Designing a minibinder for a bacterial Crp/Fnr family regulator

The target is a bacterial transcriptional regulator of the Crp/Fnr family.

Target sequence: MIAPPRSSQQEHARAALAKIADLEACSEETLDRFAADGSFRIFKRGESVSSRGGRITTLCVIVNGSIEISMTTEGGRRHVLRYAEGGQLFNMIGILDDGAGIHDAVAHEETVALLIPKVSVLRALDRDPQLSRALLKLFCFRLRGLYDYIAEHTLLPLRARCVRLLLTLVESHGVEGPEGCIIMLKLSQEEFAEMLGRSRQSVNRELRSLENEGLIKTSYSQFVIPDLGRLQSLAGDQPF

Starting binder, 77 residues: NRLRHMRRLFRQFQRAKSRRSAYYYARKLRREFNRFLYDYLGNDRDPSLEEIREFYDIQQAFRKFARERGLLRRRAD

In silico complex, binder last:
Amino acid sequence: MIAPPRSSQQEHARAALAKIADLEACSEETLDRFAADGSFRIFKRGESVSSRGGRITTLCVIVNGSIEISMTTEGGRRHVLRYAEGGQLFNMIGILDDGAGIHDAVAHEETVALLIPKVSVLRALDRDPQLSRALLKLFCFRLRGLYDYIAEHTLLPLRARCVRLLLTLVESHGVEGPEGCIIMLKLSQEEFAEMLGRSRQSVNRELRSLENEGLIKTSYSQFVIPDLGRLQSLAGDQPF
Amino acid sequence: NRLRHMRRLFRQFQRAKSRRSAYYYARKLRREFNRFLYDYLGNDRDPSLEEIREFYDIQQAFRKFARERGLLRRRAD
């Protein structure tokens, strides 16, 4: 008996992997093996992909959508560390060090991912030094980002951190409007505070201060920046 | 046909003269990407190899254009 070819889904997986920049340097054989071993999954908004402290069994390659990477403190305060978008991958740490998940990963919107089994990744690492180099470069890049994140959260006052987050949101979701730059991504003040890892009360005080100074305008879940240059001047020293 | 609609939306995105309209078409296009993926991965249709390749070519081109316009974060955001 000849097993049927996995032509449609395997071809889909291989085409998706060819477009992942972090895997660009990998051998064709590695990508072919990942396509053969990988499985597509659809995650609904709010569905858990993996958990902090949980078992990590697959490398998650995001085909389309957005995954919220977060942690929750013992006191129940939630901190959104970043959003992983289509074309990115995550969960490599738990695969590489055979450890537990280091964060929660939840679909921020409906997301299609290609899940590559841990055993397939480990076998490829044994046989393809280009994969090893690719994952090392990605790890270094993310570690540099983590240092910047730590410096911002420990050395910058909360006001400057609020300003920097607003500027980040302008960069990715900002459009010009009649009263200034509109951040099109709807975020409640509670969600904004979660992105900073701080209490709603302390962040709200800073946002009200910024609004009273005319640096922002707020309404239900939307921010408007009347003068982007003024806001930029408050971002604090260049990144650490 | 989803690919035809995607091509139309991508052209509208490329031609957008304001950041607001570019953002609008980018959002619409991202939803069409998911609908295409749903149709095929949910076994509603079996796409040809040509359709699969075109879908991922459009998606890659969209990401490049969106990044150049500041509508998509750089890789480690």
């Amino acid at each position: 008996m000849i097993a049927p070819p996995r032509s449609s889904q395997q071809e889909h997986a291989r085409a998706a992997l060819a477009k992942i920049a972090d895997l660009e340097a990998c051998s064709e054989e590695t990508l072919d093996r990942f396509a053969a071993d990988g499985s597509f999954r659809i995650f609904k908004r709010g569905e858990s992909v993996s958990s902090r402290g949980g078992r990590i069994t697959t490398l998650c390659v995001i085909v389309n959508g957005s995954i919220e990477i977060s942690m929750t403190t013992e006191g129940g305060r939630r901190h959104v560390l970043r959003y992983a978008e289509g074309g990115q991958l995550f969960n490599m740490i738990g695969i590489l060090d055979d450890g537990a998940g280091i964060h929660d990963a939840v679909a921020h919107e409906e997301t299609v991912a290609l899940l590559i089994p841990k055993v397939s990744v480990l076998r490829a690492l044994d046989r393809d030094p280009q994969l090893s180099r690719a994952l090392l470069k990605l790890f270094c890049f993310r570690l540099r980002g983590l240092y910047d994140y730590i410096a911002e959260h420990t050395l910058l006052p909360l006001r400057a951190r609020c300003v920097r987050l607003l500027l980040t949101l302008v960069e990715s979701h900002g459009v010009e409007g009649p009263e200034g730059c509109i951040i099109m991504l709807k975020l409640s003040q509670e969600e904004f505070a979660e992105m900073l890892g701080r209490s709603r009360q302390s962040v709200n005080r800073e946002l009200r201060s910024l609004e009273n100074e005319g640096l922002i305008k707020t309404s239900y879940s939307q921010f408007v920046i009347p003068d982007l240059g003024r806001l930029q001047s408050l971002a604090g020293d260049q990144p650490f | 046909n989803r690919l035809r609609h995607m091509r139309r939306l991508f052209r509208q995105f490329q031609r957008a003269k304001s950041r607001r309209s570019a953002y609008y078409y980018a959002r619409k296009l991202r939803r069409e990407f998911n609908r295409f993926l749903y149709d095929y991965l949910g076994n509603d249709r079996d796409p040809s190899l040509e359709e699969i390749r075109e879908f991922y070519d459009i998606q890659q081109a969209f990401r490049k254009f969106a990044r150049e316009r500041g509508l998509l974060r750089r890789r480690a955001d």

Every structure and every effect on binding described here comes from computation, with no experiment behind it.

In the starting design, binder R19 hydrogen-bonds to the backbone of target E171 and G174, while binder L37, on the same second helix, rests against target H12, V63 and V112. What consequence would you predict for target engagement from R19E/L37I?

Probably much weaker engagement, so the substitutions are dropped. No reliable bound structure emerges. Glutamate cannot donate hydrogen bonds to backbone carbonyls as arginine does, and isoleucine branches closer to the helix than leucine. Either could be responsible.

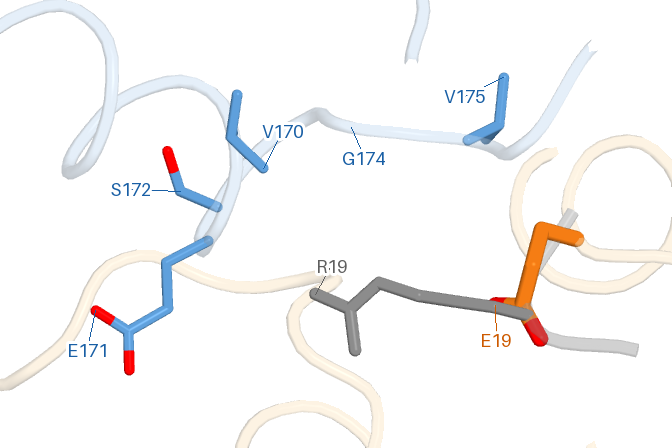
R19E beside target E171 and G174, with the old side chain gray, the new one orange and target residues blue, as in all the close-ups. In every panel, a dashed line is a polar contact in that particular model; the text counts only contacts that most of the models share.

Binder R20 lies against target V175, and binder Y23 covers target H173, V175 and M184. Can you tell me whether R20M/Y23K compromises binding?

Yes, predicted binding is badly compromised, and the starting design stays. The complex is too uncertain to show new contacts. Trading an aromatic ring for a charged lysine on a largely nonpolar patch seems costly, but R20M may share the blame.

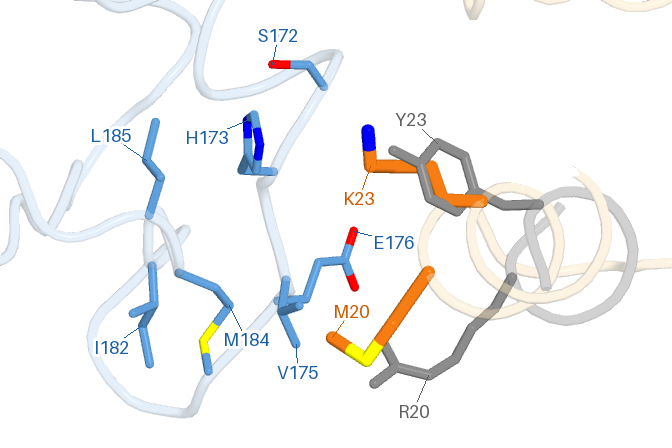
R20M/Y23K with target H173, V175, I182 and M184.

Take binder R20 on target V175 again, along with R63 in the binder's third helix, which hydrogen-bonds to the backbone of target V63 and touches G86. Is R20F/R63N an improvement over the running best?

No, it is predicted to be a large step backward, and we discard it. The binder finds no convincing placement. Asparagine may be too short to reach the target backbone, or phenylalanine too rigid to replace arginine's flexible stem.

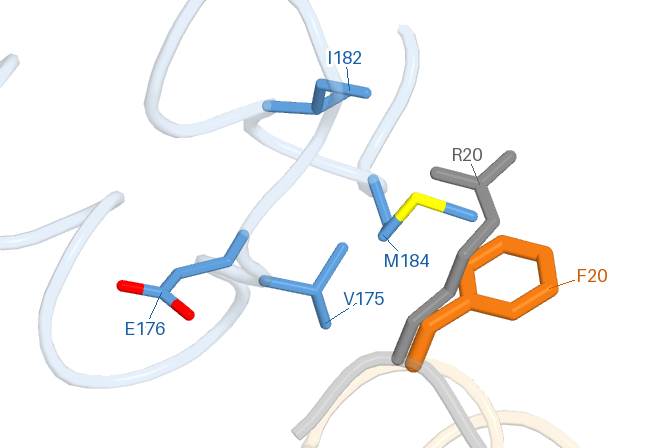
R20F near target V175, E176, I182 and M184.

Binder L37 meets target H12, V63 and V112, and binder I52 leans on the same histidine. What do you expect L37F/I52Q to do to engagement?

Probably weaken it greatly, so neither is kept. With no dependable model of the complex, we can only reason from chemistry: phenylalanine might crowd the leucine's site, while glutamine makes a nonpolar contact polar.

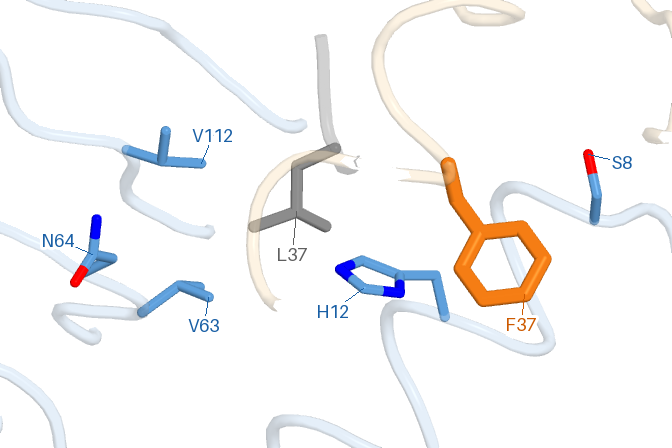
L37F among target H12, V63, N64 and V112.

Binder N34 hydrogen-bonds to target N64 and to the backbone of target E110. Does N34K compromise binding?

Yes, predicted binding is plainly weaker, and asparagine stays. The lysine forms a salt bridge with target E109 and lies against E110, but the original hydrogen bonds disappear. Binder R30 and F33 also lose hold of target N64, although binder L37 now touches it. The new charge pair apparently cannot repay the loss of a compact polar fit around N64.

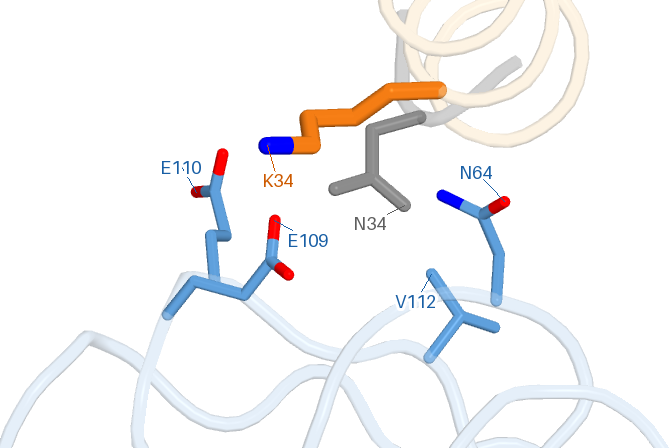
N34K with target N64, E109 and E110.

Now pair N34, bonded to target N64 and E110, with binder Q60, which hydrogen-bonds to and lies along target K19. Is N34R/Q60F an improvement over the running best?

No, the prediction is far worse, and the pair is rejected. No trustworthy complex is available to inspect. Arginine may be too long for position 34, as lysine seemed to be, but phenylalanine also removes a hydrogen-bond partner for target K19.

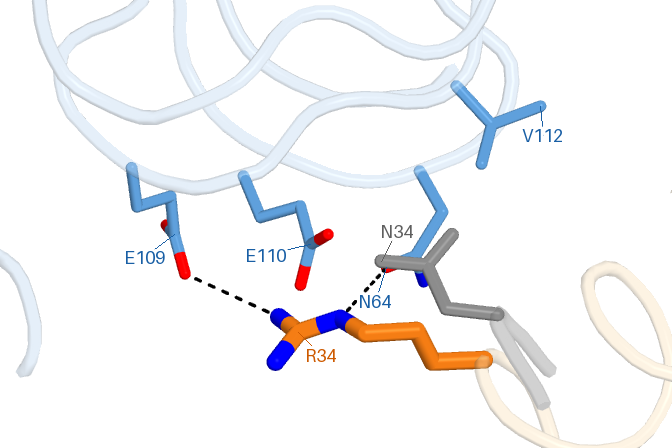
N34R with target N64, E109 and E110.

Binder Y40 sits against target H12, and binder Q59 hydrogen-bonds to the backbone of target V63. How would you expect Y40F/Q59E to affect engagement?

Engagement is probably much weaker, so we still hold the starting design. The bound arrangement is uncertain. One substitution removes a hydroxyl, and the other replaces an amide that can donate hydrogen bonds with a charged acceptor. This design alone cannot separate their effects.

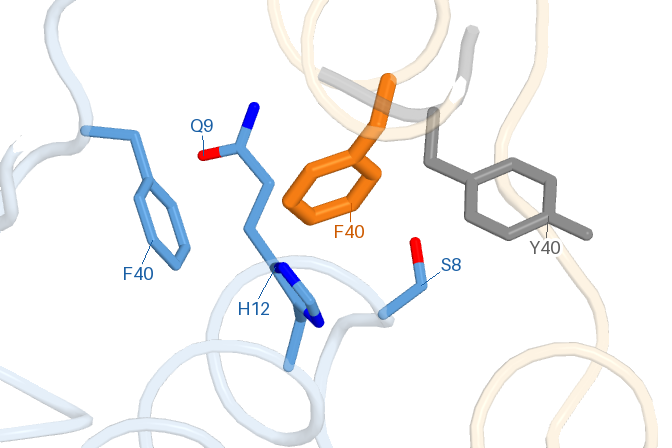
Y40F with target S8, Q9, H12 and F40.

Binder Y38 rests on target I42 and E110 and hydrogen-bonds to the latter. D77, at the end of the binder's tail, only grazes target R82. Tell me, does Y38R/D77S compromise binding?

It doesn't; it strengthens predicted binding and becomes the running best. Binder R38 forms a salt bridge with target E110, while S77 still only grazes R82. The backbone of binder L72 also gains a hydrogen bond to that of target S172. Matching the glutamate with a positive charge is a plausible benefit, but a repositioned tail could matter too.

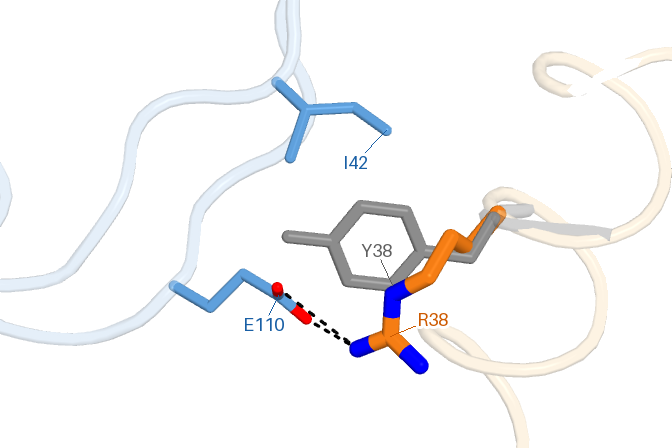
Y38R beside target I42 and E110.

In this new running best, the binder's tail places R74 against target Y83 and E85. Binder R75 hydrogen-bonds to Y83 and rests on both it and target M195. Is R74K/R75E an improvement?

No, it is predicted to be on par, and is not adopted. Binder K74 just brushes target F141, while E75 stays against Y83 with its negative charge close to target E85. So much rearrangement with so little effect suggests that these tail contacts contribute little.

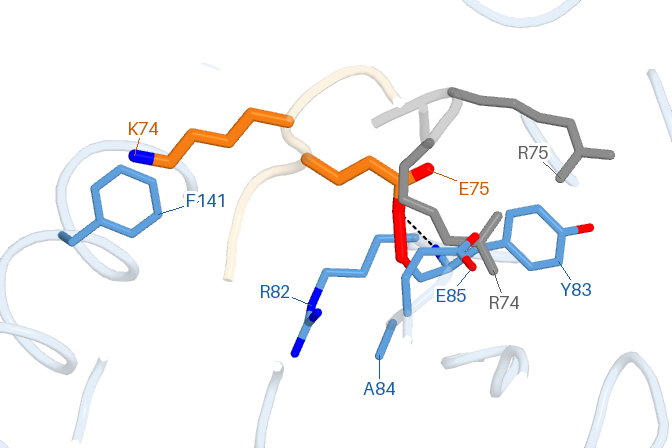
R74K/R75E near target Y83, E85 and F141, with the old binder laid onto the new pose.

Binder R30 uses its backbone to hydrogen-bond to target N64, and its side chain to form a salt bridge with target E109. What consequence do you predict for R30K?

Probably no real change in engagement, so arginine remains. Lysine preserves both interactions. That makes sense if this position mainly needs a positive charge on a long side chain, since the backbone is the same either way.

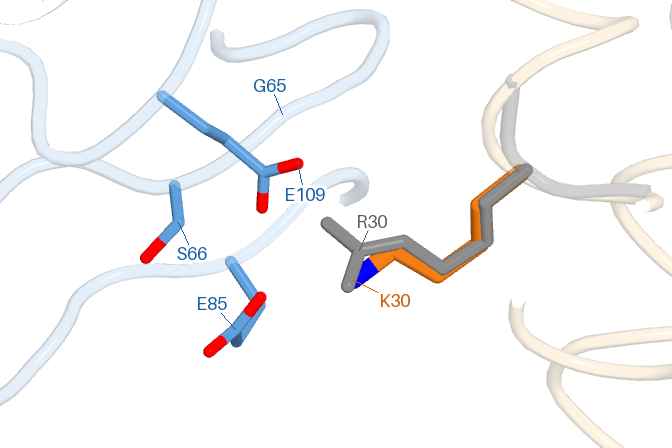
R30K with target G65, S66, E85 and E109.

In the running best, binder Y40 lies against target S8, Q9 and H12, hydrogen-bonding to S8 and to the backbone of S8 and Q9. Does Y40F on its own compromise binding?

No, predicted binding is stronger, and we carry the substitution forward. The ring loses its hydrogen bonds but keeps its neighbours and adds contact with the target's own F40. Farther away, binder R20 gains a hydrogen bond to the backbone of target E176. The site seems to value nonpolar packing above the hydroxyl. This casts suspicion on Q59E in the earlier pair, although that design lacked Y38R/D77S.

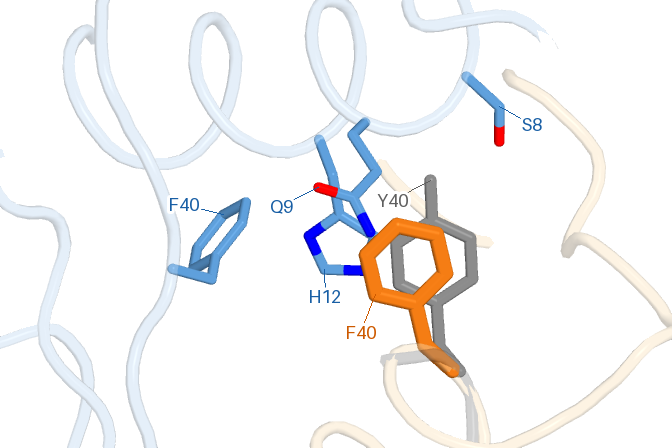
Binder Y40F among target S8, Q9, H12 and F40.

Binder G42, at the end of the second helix, has no lasting contact with the target, and P47, in the following loop, barely reaches target H12. Is G42E/P47T an improvement over the running best?

Yes, a predicted improvement, and both substitutions stay. Binder E42 rests against target I42, and T47 lightly touches target S8. Binder R38 now also meets I42, and binder R30 gains a salt bridge with target E85. Replacing glycine may steady the helix and supply packing surface, though losing proline could also let the loop settle differently.

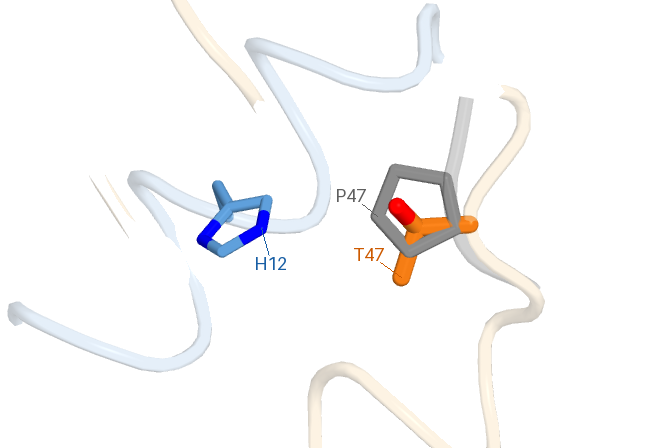
P47T near target H12.

Binder R20 now lies on target V175 and bonds to the backbone of E176, while binder N34 still bonds to target N64 and E110. What would R20H/N34H do to engagement?

Probably weaken it, so the running best stands. Binder H20 keeps V175 but loses the bond to E176. Binder H34 retains asparagine's hydrogen bonds and adds packing on target E110 and T111. Elsewhere, binder Y23 loses its hydrogen bond to target H173, binder F33 leaves target N64, and binder R73 loses a salt bridge with target E171. A shorter reach at 20 or extra bulk at 34 could each disturb the fit.

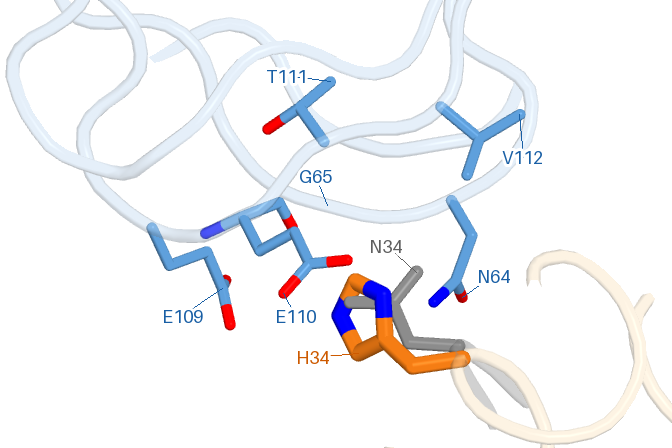
N34H with target N64, E109, E110 and T111.

Return to binder R19 and its hydrogen bonds to the backbone of target E171 and G174. Can you tell me whether R19K compromises binding?

Yes, binding is predicted to be clearly weaker, and we keep arginine. The lysine gives up those bonds and lies against target E176 and G177. Binder Y23 loses its hydrogen bond to target H173, and binder S77 its contact with target R82. Charge alone seems insufficient: arginine's broad guanidinium group can bridge backbone carbonyls in a way that neither lysine nor glutamate reproduces.

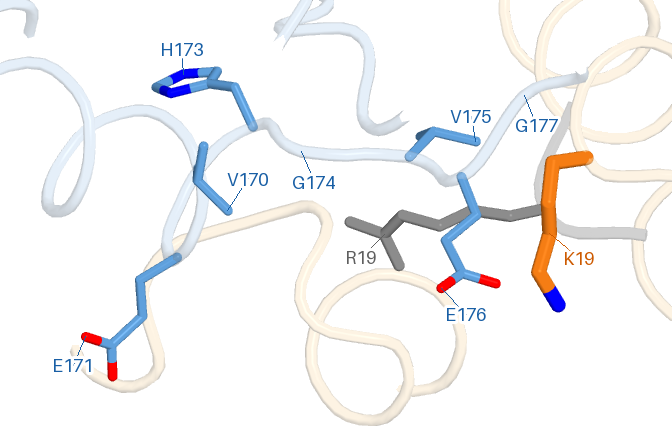
R19K with target E171, G174, E176 and G177.

Binder L41 sits on target F40 and I42. Binder Y56 hydrogen-bonds to target H12 and nestles among H12, A15, A16, K19 and V63. Is L41W/Y56W an improvement over the running best?

No, it is predicted to be a large step backward, and is discarded. No credible bound structure results. Tryptophan may be too bulky at either site, and at 56 it also removes the hydroxyl.

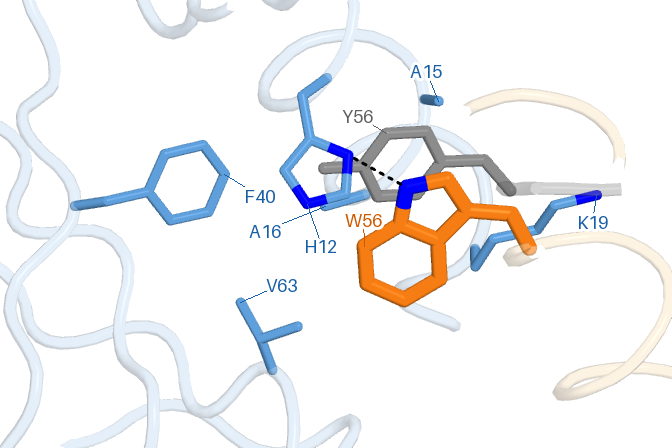
Y56W among target H12, A15, A16, K19 and V63.

The best design overall carries Y38R/Y40F/G42E/P47T/D77S. Its interface is modelled with confidence, and its predicted binding is far better than that of the starting design.

Final sequence: NRLRHMRRLFRQFQRAKSRRSAYYYARKLRREFNRFLRDFLENDRDTSLEEIREFYDIQQAFRKFARERGLLRRRAS

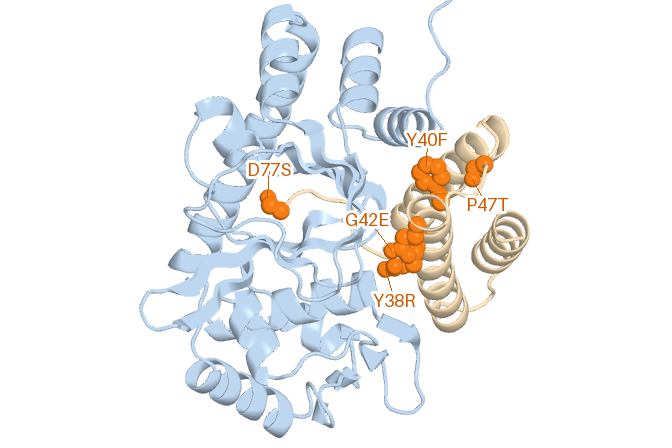
The whole final complex, with the target pale blue, the binder pale orange and the side chains that differ from the start as orange spheres.

So what does this target want? The predictions favor an interface carried by the binder's second and third helices. At one end, they favor arginine at binder position 19 for the backbone of target E171 and G174, supported by R20 and aromatic Y23 over target V175. In the middle, they favor compact, polar N34 beside target N64, and positive side chains facing the nearby glutamates. Arginine or lysine serves at binder position 30, and arginine at 38 belongs to an improving pair.

Around target H12, V63, F40 and I42, they favor close packing: phenylalanine over tyrosine at binder position 40, alongside L37, L41, I52 and Y56, with E42 and T47 helping as a pair. Binder Q59, Q60 and R63 supply hydrogen bonds to the backbone of target V63 and to target K19. Most of these original residues were changed only in pairs, so their individual importance is uncertain. The tail at 74 and 75 looks tolerant.

The predictions argue against replacing binder R19, even with lysine, and against larger side chains at 34. More tentatively, they argue against adding bulk or polarity at the packed sites, and against a negative charge at 59.